# Side-chain replacements in a minibinder against a HEPN domain-containing protein

The target is a HEPN domain-containing protein from Pseudomonadota.

Target sequence: MGIKGETCIGFLESSQEFLLSAELVLNKTHGVFLPAYFLLGRSIELSLKAFLLHRGLPIKELRKKKYGHNLVTLLNESLNKGIEKEIAINNVEKGVIELLSYDYADKRFEYRITGGQYCLPLIDVTCEIAKKLAFMDLNNLCYPD

Starting binder sequence: QSKKKLKFVVSADAPPNKKEIKKIKKRNKKIAKALSKVGFDEKETEKALDKALKAMKKGKGKVEIYLDPKQ

This is the structural model for those sequences.
Amino acid sequence: MGIKGETCIGFLESSQEFLLSAELVLNKTHGVFLPAYFLLGRSIELSLKAFLLHRGLPIKELRKKKYGHNLVTLLNESLNKGIEKEIAINNVEKGVIELLSYDYADKRFEYRITGGQYCLPLIDVTCEIAKKLAFMDLNNLCYPD
Amino acid sequence: QSKKKLKFVVSADAPPNKKEIKKIKKRNKKIAKALSKVGFDEKETEKALDKALKAMKKGKGKVEIYLDPKQ
Repeated sequence: MGIKGETCIGFLESSQEFLLSAELVLNKTHGVFLPAYFLLGRSIELSLKAFLLHRGLPIKELRKKKYGHNLVTLLNESLNKGIEKEIAINNVEKGVIELLSYDYADKRFEYRITGGQYCLPLIDVTCEIAKKLAFMDLNNLCYPD
Repeated sequence: QSKKKLKFVVSADAPPNKKEIKKIKKRNKKIAKALSKVGFDEKETEKALDKALKAMKKGKGKVEIYLDPKQ
């Protein structure tokens, strides 16, 4: 019941919940809806953290500021740890995560800015990459040979 | 197909003031550099972002950007 929060499985289950919440919200909205980008960003964050824990990165390391909510740092470390051997991530999807991170990491999706610009990747591609990550099969991932 | 292009929207509530323009220009350079590491031409990206900034200064509010991956 919530006792596995900061484990590989716990992060992945939370990621799935944020993704499903985003999908529900998007089913009811049109146009730009910043809360959906927050939910997708959190789903992507948690999926990447789940992968990194599965690959042996300590939870203490994931708590450091360089990771935190920085999707680019999380993606780059996941690429270094071999995530592309398990999940196809094309350059467009990597670009979506790069763009998303600039607004997501600064909490601009939950705390709206005045007088600034948002760079909003295409929402359906954002959902696609979030889903790929949230439903990765960790039982078949990352058993070092 | 259109999934092969990186599509995004530059969106703003109001035209930026002088201070905000400086911050946006710095952010645009960082974005262009970051995207170059994942297969998008840095100069093309910065040019597209600068064009969007010019449109925002005129009050456009939203600009769509499409980037092709590098060859």

Every structure and outcome here is computed, and none has been measured in the lab.

## Step 1: Q1S

The binder's first residue, Q1, has no lasting contact with the target and becomes serine. The predicted effect is neutral, so the starting design remains the baseline, the best design so far. S1 finds no partner either, which probably explains the lack of change.

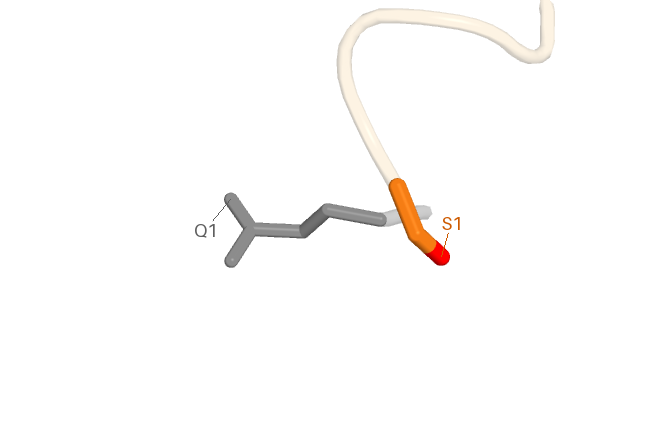
Q1S, with no target residue near enough to draw; close-ups show the old side chain in gray, the new one in orange and target residues in blue. These views use one predicted model apiece and draw its polar contacts as dashes; the text counts only contacts that most of the models share.

## Step 2: A34K

A34, in the binder's first helix, rests against target Y102. Putting lysine there has a neutral predicted effect and is not adopted. K34 only grazes target E98 and forms no salt bridge, so the added charge seems to go unused.

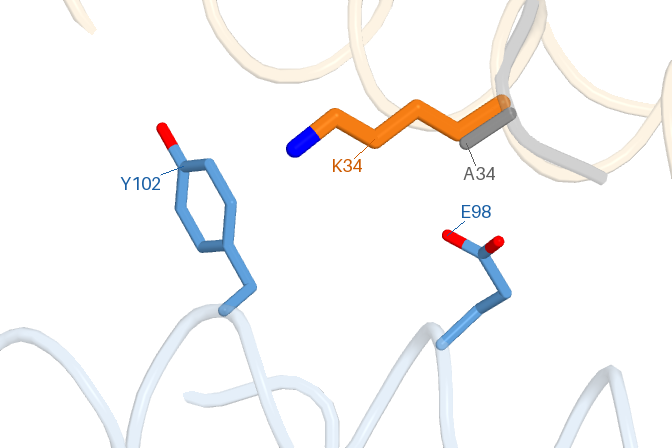
A34K with target E98 and Y102.

## Step 3: V9A + A12T + K30R

V9, in the binder's first strand, makes a backbone hydrogen bond with target L120. Loop residue A12 lies against target Q117, and the binder's helical K30 contacts target Y102 through packing and a backbone hydrogen bond.

Together the replacements are predicted to be neutral, and the baseline stands. A9 and R30 preserve the old interactions, while T12 hydrogen bonds to the backbone of target G116. Strand pairing uses main-chain atoms, which is presumably why it survives a smaller side chain.

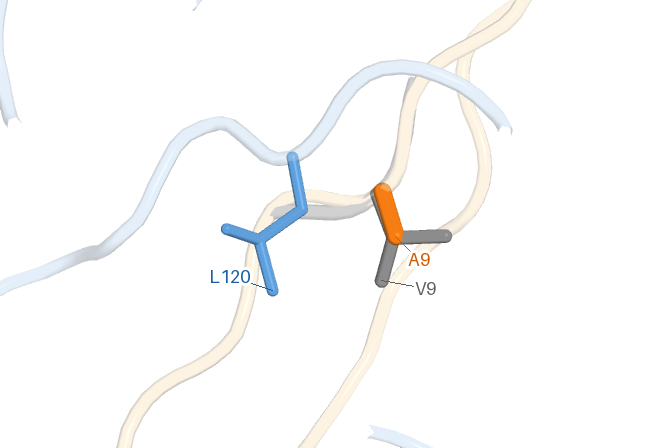
V9A with target L120.

## Step 4: K3L + E20G + G39N

Binder loop residue K3 has no steady partner, E20 in the first helix leans on target G115, and loop residue G39 just reaches target N91.

The predicted effect is neutral, and none is retained. L3 brushes target N90, V92, E93 and V125, and N39 settles against N91. Meanwhile G20 loses its contact, and binder V38 loses a backbone hydrogen bond to N91. Small gains and losses may cancel.

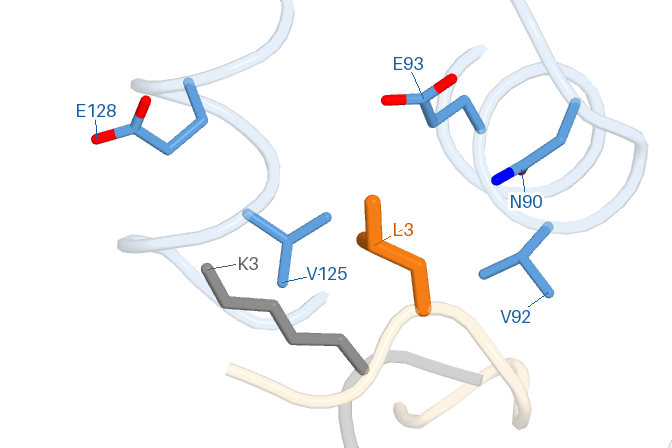
K3L with target N90, V92, E93, V125 and E128.

## Step 5: K3M + F40V + K62I

The binder's K3 starts out unengaged, its loop residue F40 covers target N91 and V92, and K62 in its second strand skims target V32.

This set has a negative predicted effect and is dropped. Binder M3 and I62 make only glancing contacts, and V40 no longer holds on to the target. Binder R27 also loses its salt bridge to target D103, and K30 its hydrogen bond to Y102. Losing the aromatic ring may loosen the neighboring helix, but no replacement is tested alone.

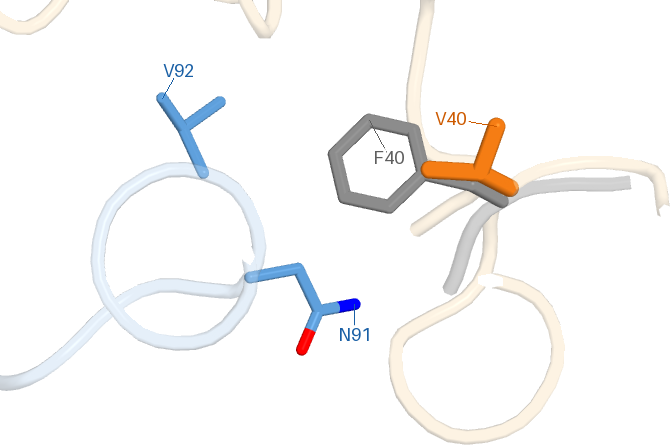
F40V with target N91 and V92.

## Step 6: A14R

A14 sits in the loop after the binder's first strand, without a steady target contact. With arginine in its place the predicted effect is positive, and A14R enters the baseline.

R14 lies against target G115, and the neighboring binder D13 now meets target T114. Glycine leaves its backbone exposed, and arginine's long side chain can lie across such a surface. The benefit probably comes from covering this target loop, since no salt bridge appears.

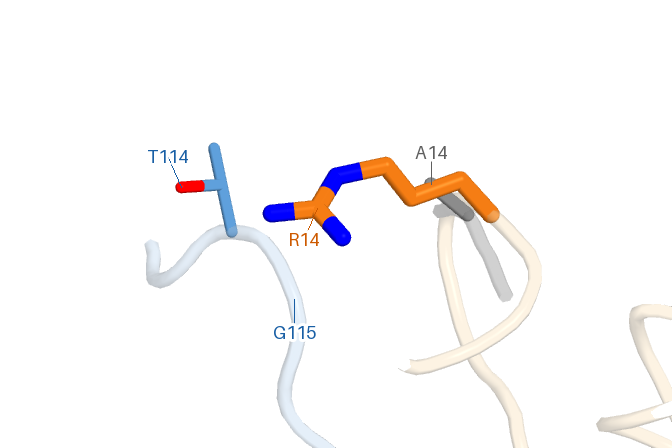
A14R with target T114 and G115.

## Step 7: K3R + V9Y + A34G

In the new baseline, binder K3 forms a salt bridge with target E128. Binder V9 pairs with the backbone of target L120, and A34 touches target Y102.

The prediction shows a positive effect, so all three are carried forward. Y9 keeps the backbone bond and adds packing against target L122, a reasonable match of aromatic ring and leucine. R3 only brushes target N90, V92 and E128, and G34 makes slight contact with E98 and Y102. Tyrosine offers the visible gain, but this combination cannot establish which replacement helps.

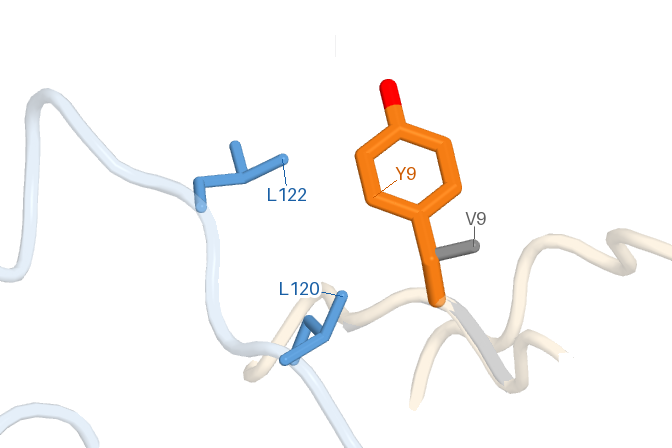
V9Y with target L120 and L122.

## Step 8: S11I + D13M + I31L

Binder strand residue S11 pairs with the backbone of target Y118. Binder D13 touches target T114 and hydrogen bonds to the G115 backbone, while I31 in the first helix meets target Y102.

The predicted effect comes out neutral, leaving the baseline alone. I11 adds packing on target V32 and L120, and L31 on L99 and C119. However, M13 cannot make aspartate's hydrogen bond, and binder R14 leaves G115. Better hydrophobic coverage may be offset by a looser hold on the loop.

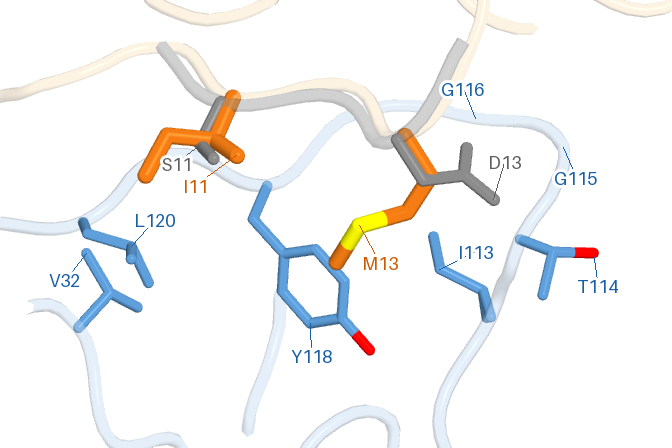
S11I and D13M with target V32, I113 to G116, Y118 and L120.

## Step 9: V10I + K30L + L35K

Binder strand residue V10 contacts target Q117, and K30 has a backbone hydrogen bond to target Y102. L35, in the binder's first helix, sits on target G95, E98 and L99.

Here the predicted effect is strongly negative, and the set is discarded. The variant cannot be placed on the target with confidence, so its contacts are unknown. L35K is a plausible cause because it puts a charge where leucine covered a partly hydrophobic helix face, though the other two could contribute.

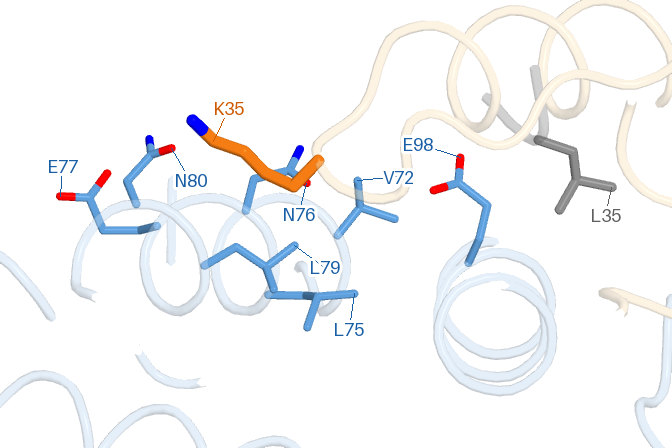
L35K, with the variant overlaid on the earlier design's pose, beside target V72, L75, N76, E77, L79, N80 and E98.

## Step 10: R3K + Y9V + S11T

Binder R3 lightly touches target N90, V92 and E128. Binder Y9 and S11 pair with target L120 and Y118, and Y9 also rests on L122.

A neutral predicted effect keeps the baseline in place. K3 has no stable contact, while V9 and T11 maintain the backbone bonds. The packing on L122 from position 9 disappears at no evident cost, which weakens the case for tyrosine in step 7.

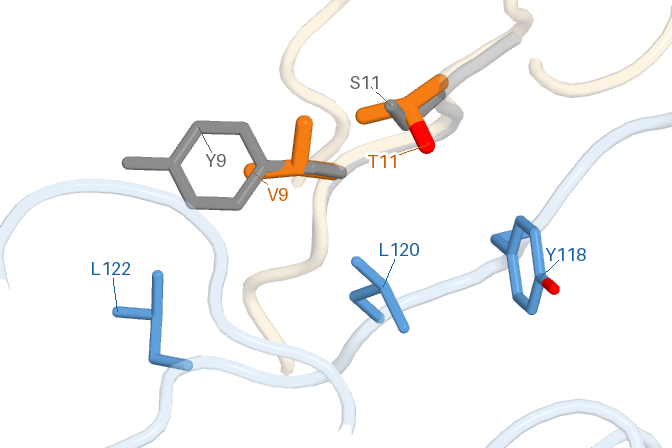
S11T and Y9V with target Y118, L120 and L122.

## Step 11: Y9F + V38N + F40T

The binder's Y9 contacts target L120 and L122, V38 in its first helix touches target K94, and F40 covers target N91 and V92.

In the prediction the net effect is neutral, and nothing is carried forward. F9 packs against target V32 and L120, and N38 adds a hydrogen bond to E98. T40 disengages, and binder K7 loses its backbone bond to L122. F40 thus seems dispensable in some settings, perhaps when new contacts compensate.

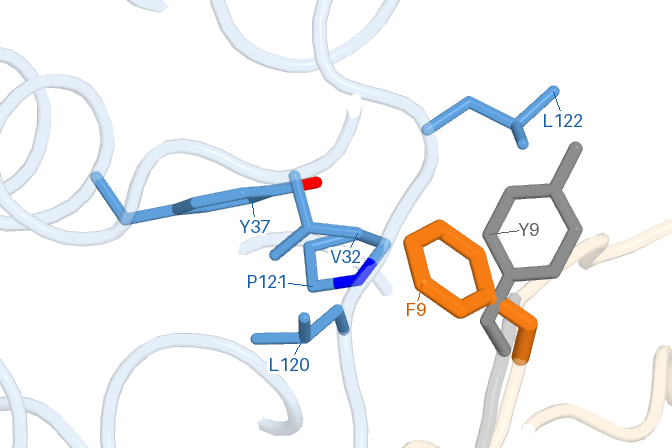
Y9F with target V32, Y37, L120, P121 and L122.

## Step 12: Q1S

Binder Q1, still without a steady partner, is replaced by serine in the current baseline. The predicted effect is neutral and Q1 stays. As in step 1, S1 fails to engage the target.

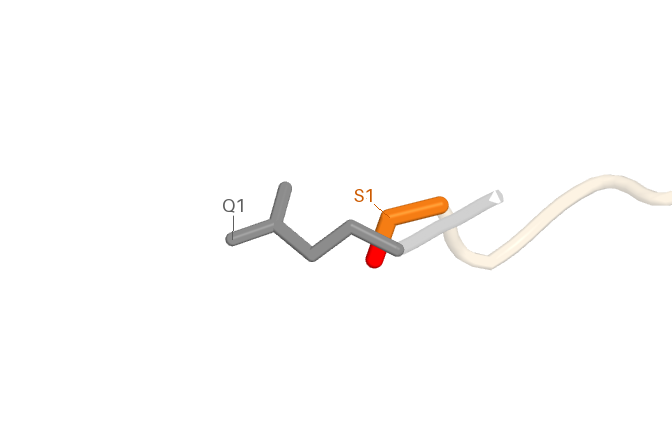
Q1S, with no target residue within drawing range.

## Step 13: K7E + Y9V + E20D

Binder strand residue K7 packs on target L122 and pairs with its backbone. Binder Y9 contacts target L120 and L122, and E20 touches G115.

These replacements yield a neutral predicted effect and are set aside. E7 keeps the interactions of K7, V9 keeps its backbone bond, and D20 still reaches G115. Charge reversal at position 7 is probably tolerated because those contacts do not use the charged tip.

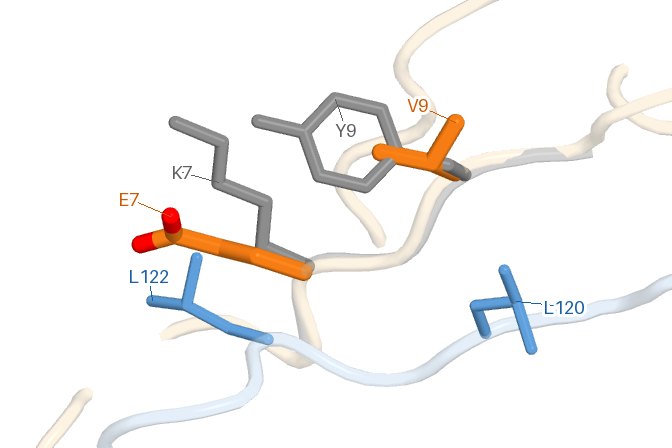
Y9V and K7E with target L120 and L122.

## Step 14: L6A + E20D + K30R

L6, in the binder's first strand, nestles against target G95, V96 and L99. Binder E20 touches target G115, and K30 has its backbone bond to target Y102.

The predicted effect is negative by a wide margin, so the baseline is retained. D20 and R30 keep their partners, but A6 merely grazes target V92. Binder K7 loses its pairing with L122, F8 leaves C119, and F40 leaves N91. Since E20D and K30R each appeared in neutral sets, the likeliest cause is that alanine leaves the hydrophobic patch unfilled.

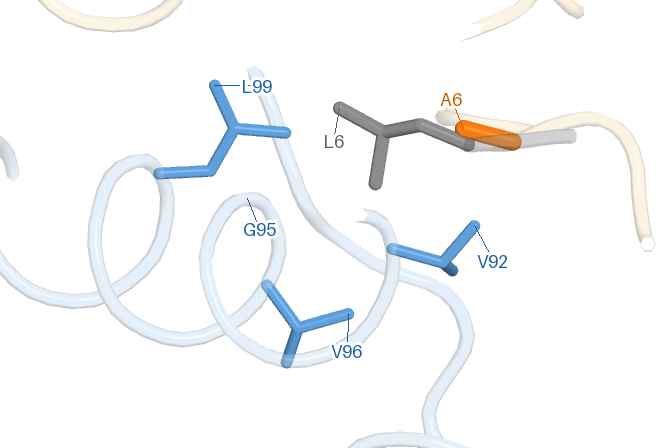
L6A with target V92, G95, V96 and L99.

## Step 15: A52M

A52, in the binder's second helix, has marginal contact with target Q117. Methionine gives a negative predicted effect and is not kept. M52 makes no steady target contact, while binder M56 now meets Q117. These contacts do not explain the decline, although the larger side chain might disturb the binder's own packing.

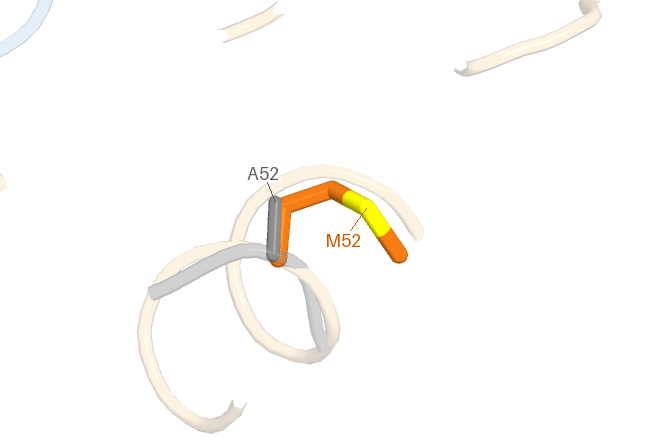
A52M, with no target residue close enough to show.

## Step 16: Q1S + K7E + S11V

Binder Q1 is unengaged, K7 pairs with and packs on target L122, and S11 pairs with target Y118.

For this combination the predicted effect is positive, and all three join the baseline. S1 now makes backbone hydrogen bonds to target N90 and E93, packs on E93 and hydrogen bonds to E128. E7 preserves the L122 contacts. V11 keeps its pairing and adds packing on target L120, and valine's branched shape suits a strand.

Q1S alone was neutral, and K7E and other replacements at position 11 appeared in neutral sets. The gain may therefore depend on the combination.

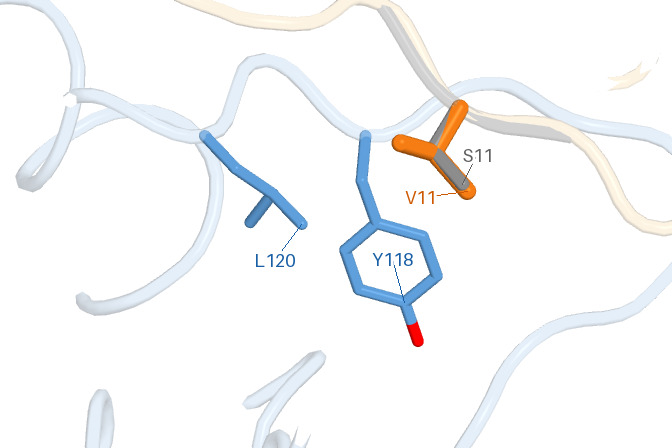
S11V with target Y118 and L120.

## Step 17: L6K

Binder L6, seated on target G95, V96 and L99, becomes lysine. The replacement has a large negative predicted effect, and leucine stays.

K6 abandons that patch and lies against target L122. Binder E7 loses its backbone bond to L122, and R3 loses the salt bridge to target D124 and the packing on V125 that it has in this baseline. Burying a charge is costly, which likely forces this end of the strand away. This single replacement supports the reading of step 14.

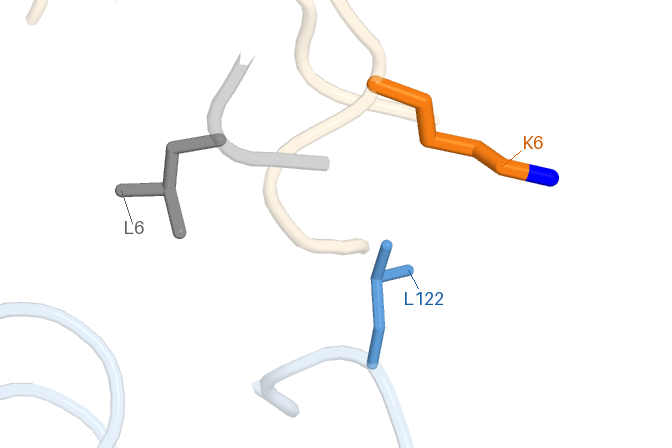
L6K with target L122, the old binder overlaid on the new pose.

## Step 18: Y9V

Binder Y9 pairs with target L120 and packs on L122. On its own, the return to valine is neutral in predicted effect, so Y9 remains. V9 keeps the backbone bond and packs on L120 instead. The pairing seems to matter more here than the ring.

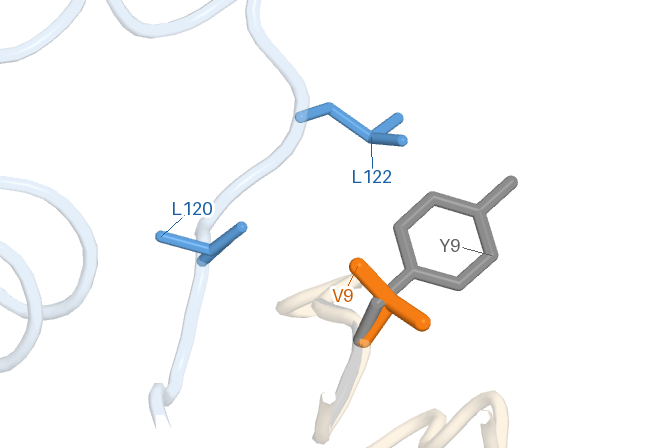
Y9V with target L120 and L122.

## Step 19: L6M + E7D + I24L

Binder L6 contacts target G95, V96 and L99, and E7 engages target L122. I24, in the binder's first helix, touches target G116 and Q117.

The predicted effect is negative, and the baseline holds. M6 covers the same patch plus target V92, D7 retains the L122 contacts, and L24 keeps Q117 but loses G116. So little changes that the cause is unclear. Methionine's flexibility or aspartate's low strand propensity could play a part.

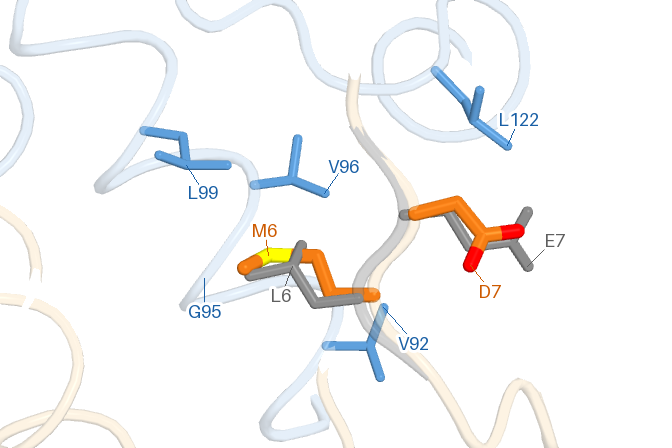
L6M and E7D with target V92, G95, V96, L99 and L122.

## What the target wants from a binder

The best design overall comes from step 16 and carries Q1S + K3R + K7E + V9Y + S11V + A14R + A34G. It is predicted to be far better than the start, with a confidently modelled interface.

Final binder sequence: SSRKKLEFYVVADRPPNKKEIKKIKKRNKKIAKGLSKVGFDEKETEKALDKALKAMKKGKGKVEIYLDPKQ

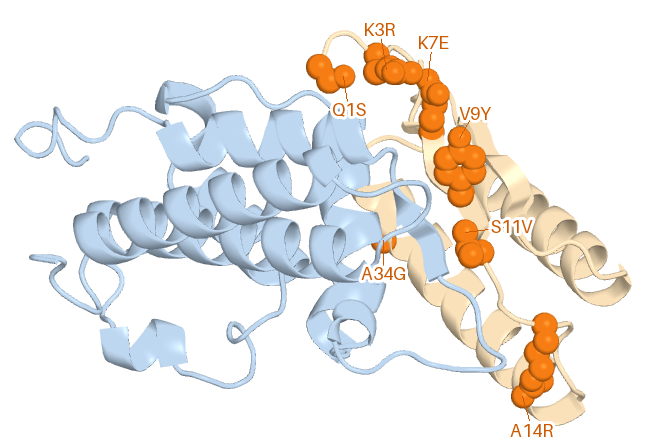
The final complex, with the target in pale blue, the binder in pale orange and side chains that differ from the start as orange spheres.

The predictions favor a binder strand whose positions 7, 9 and 11 pair with the backbones of target L122, L120 and Y118. Side chains there can vary: lysine or glutamate at 7, valine or an aromatic at 9, and valine at 11 in the best design.

The clearest preference is for leucine at binder position 6, against target G95, V96 and L99. Binder F8 and L35 extend that hydrophobic cover, while K30 and I31 meet target Y102 and R27 forms a salt bridge with D103. F8 and R27 are never varied, so their importance is inferred from contacts.

At the edges, the predictions favor arginine at binder position 14, with D13 beside it, over target T114 and G115. Binder S1 and R3 supply polar contacts with target N90, E93, E128 and D124, though their individual value is unproven.

The predictions argue most firmly against a small or charged residue at binder position 6, and also against methionine at 52. A charge at 35 is suspect, although it is tested only alongside other replacements.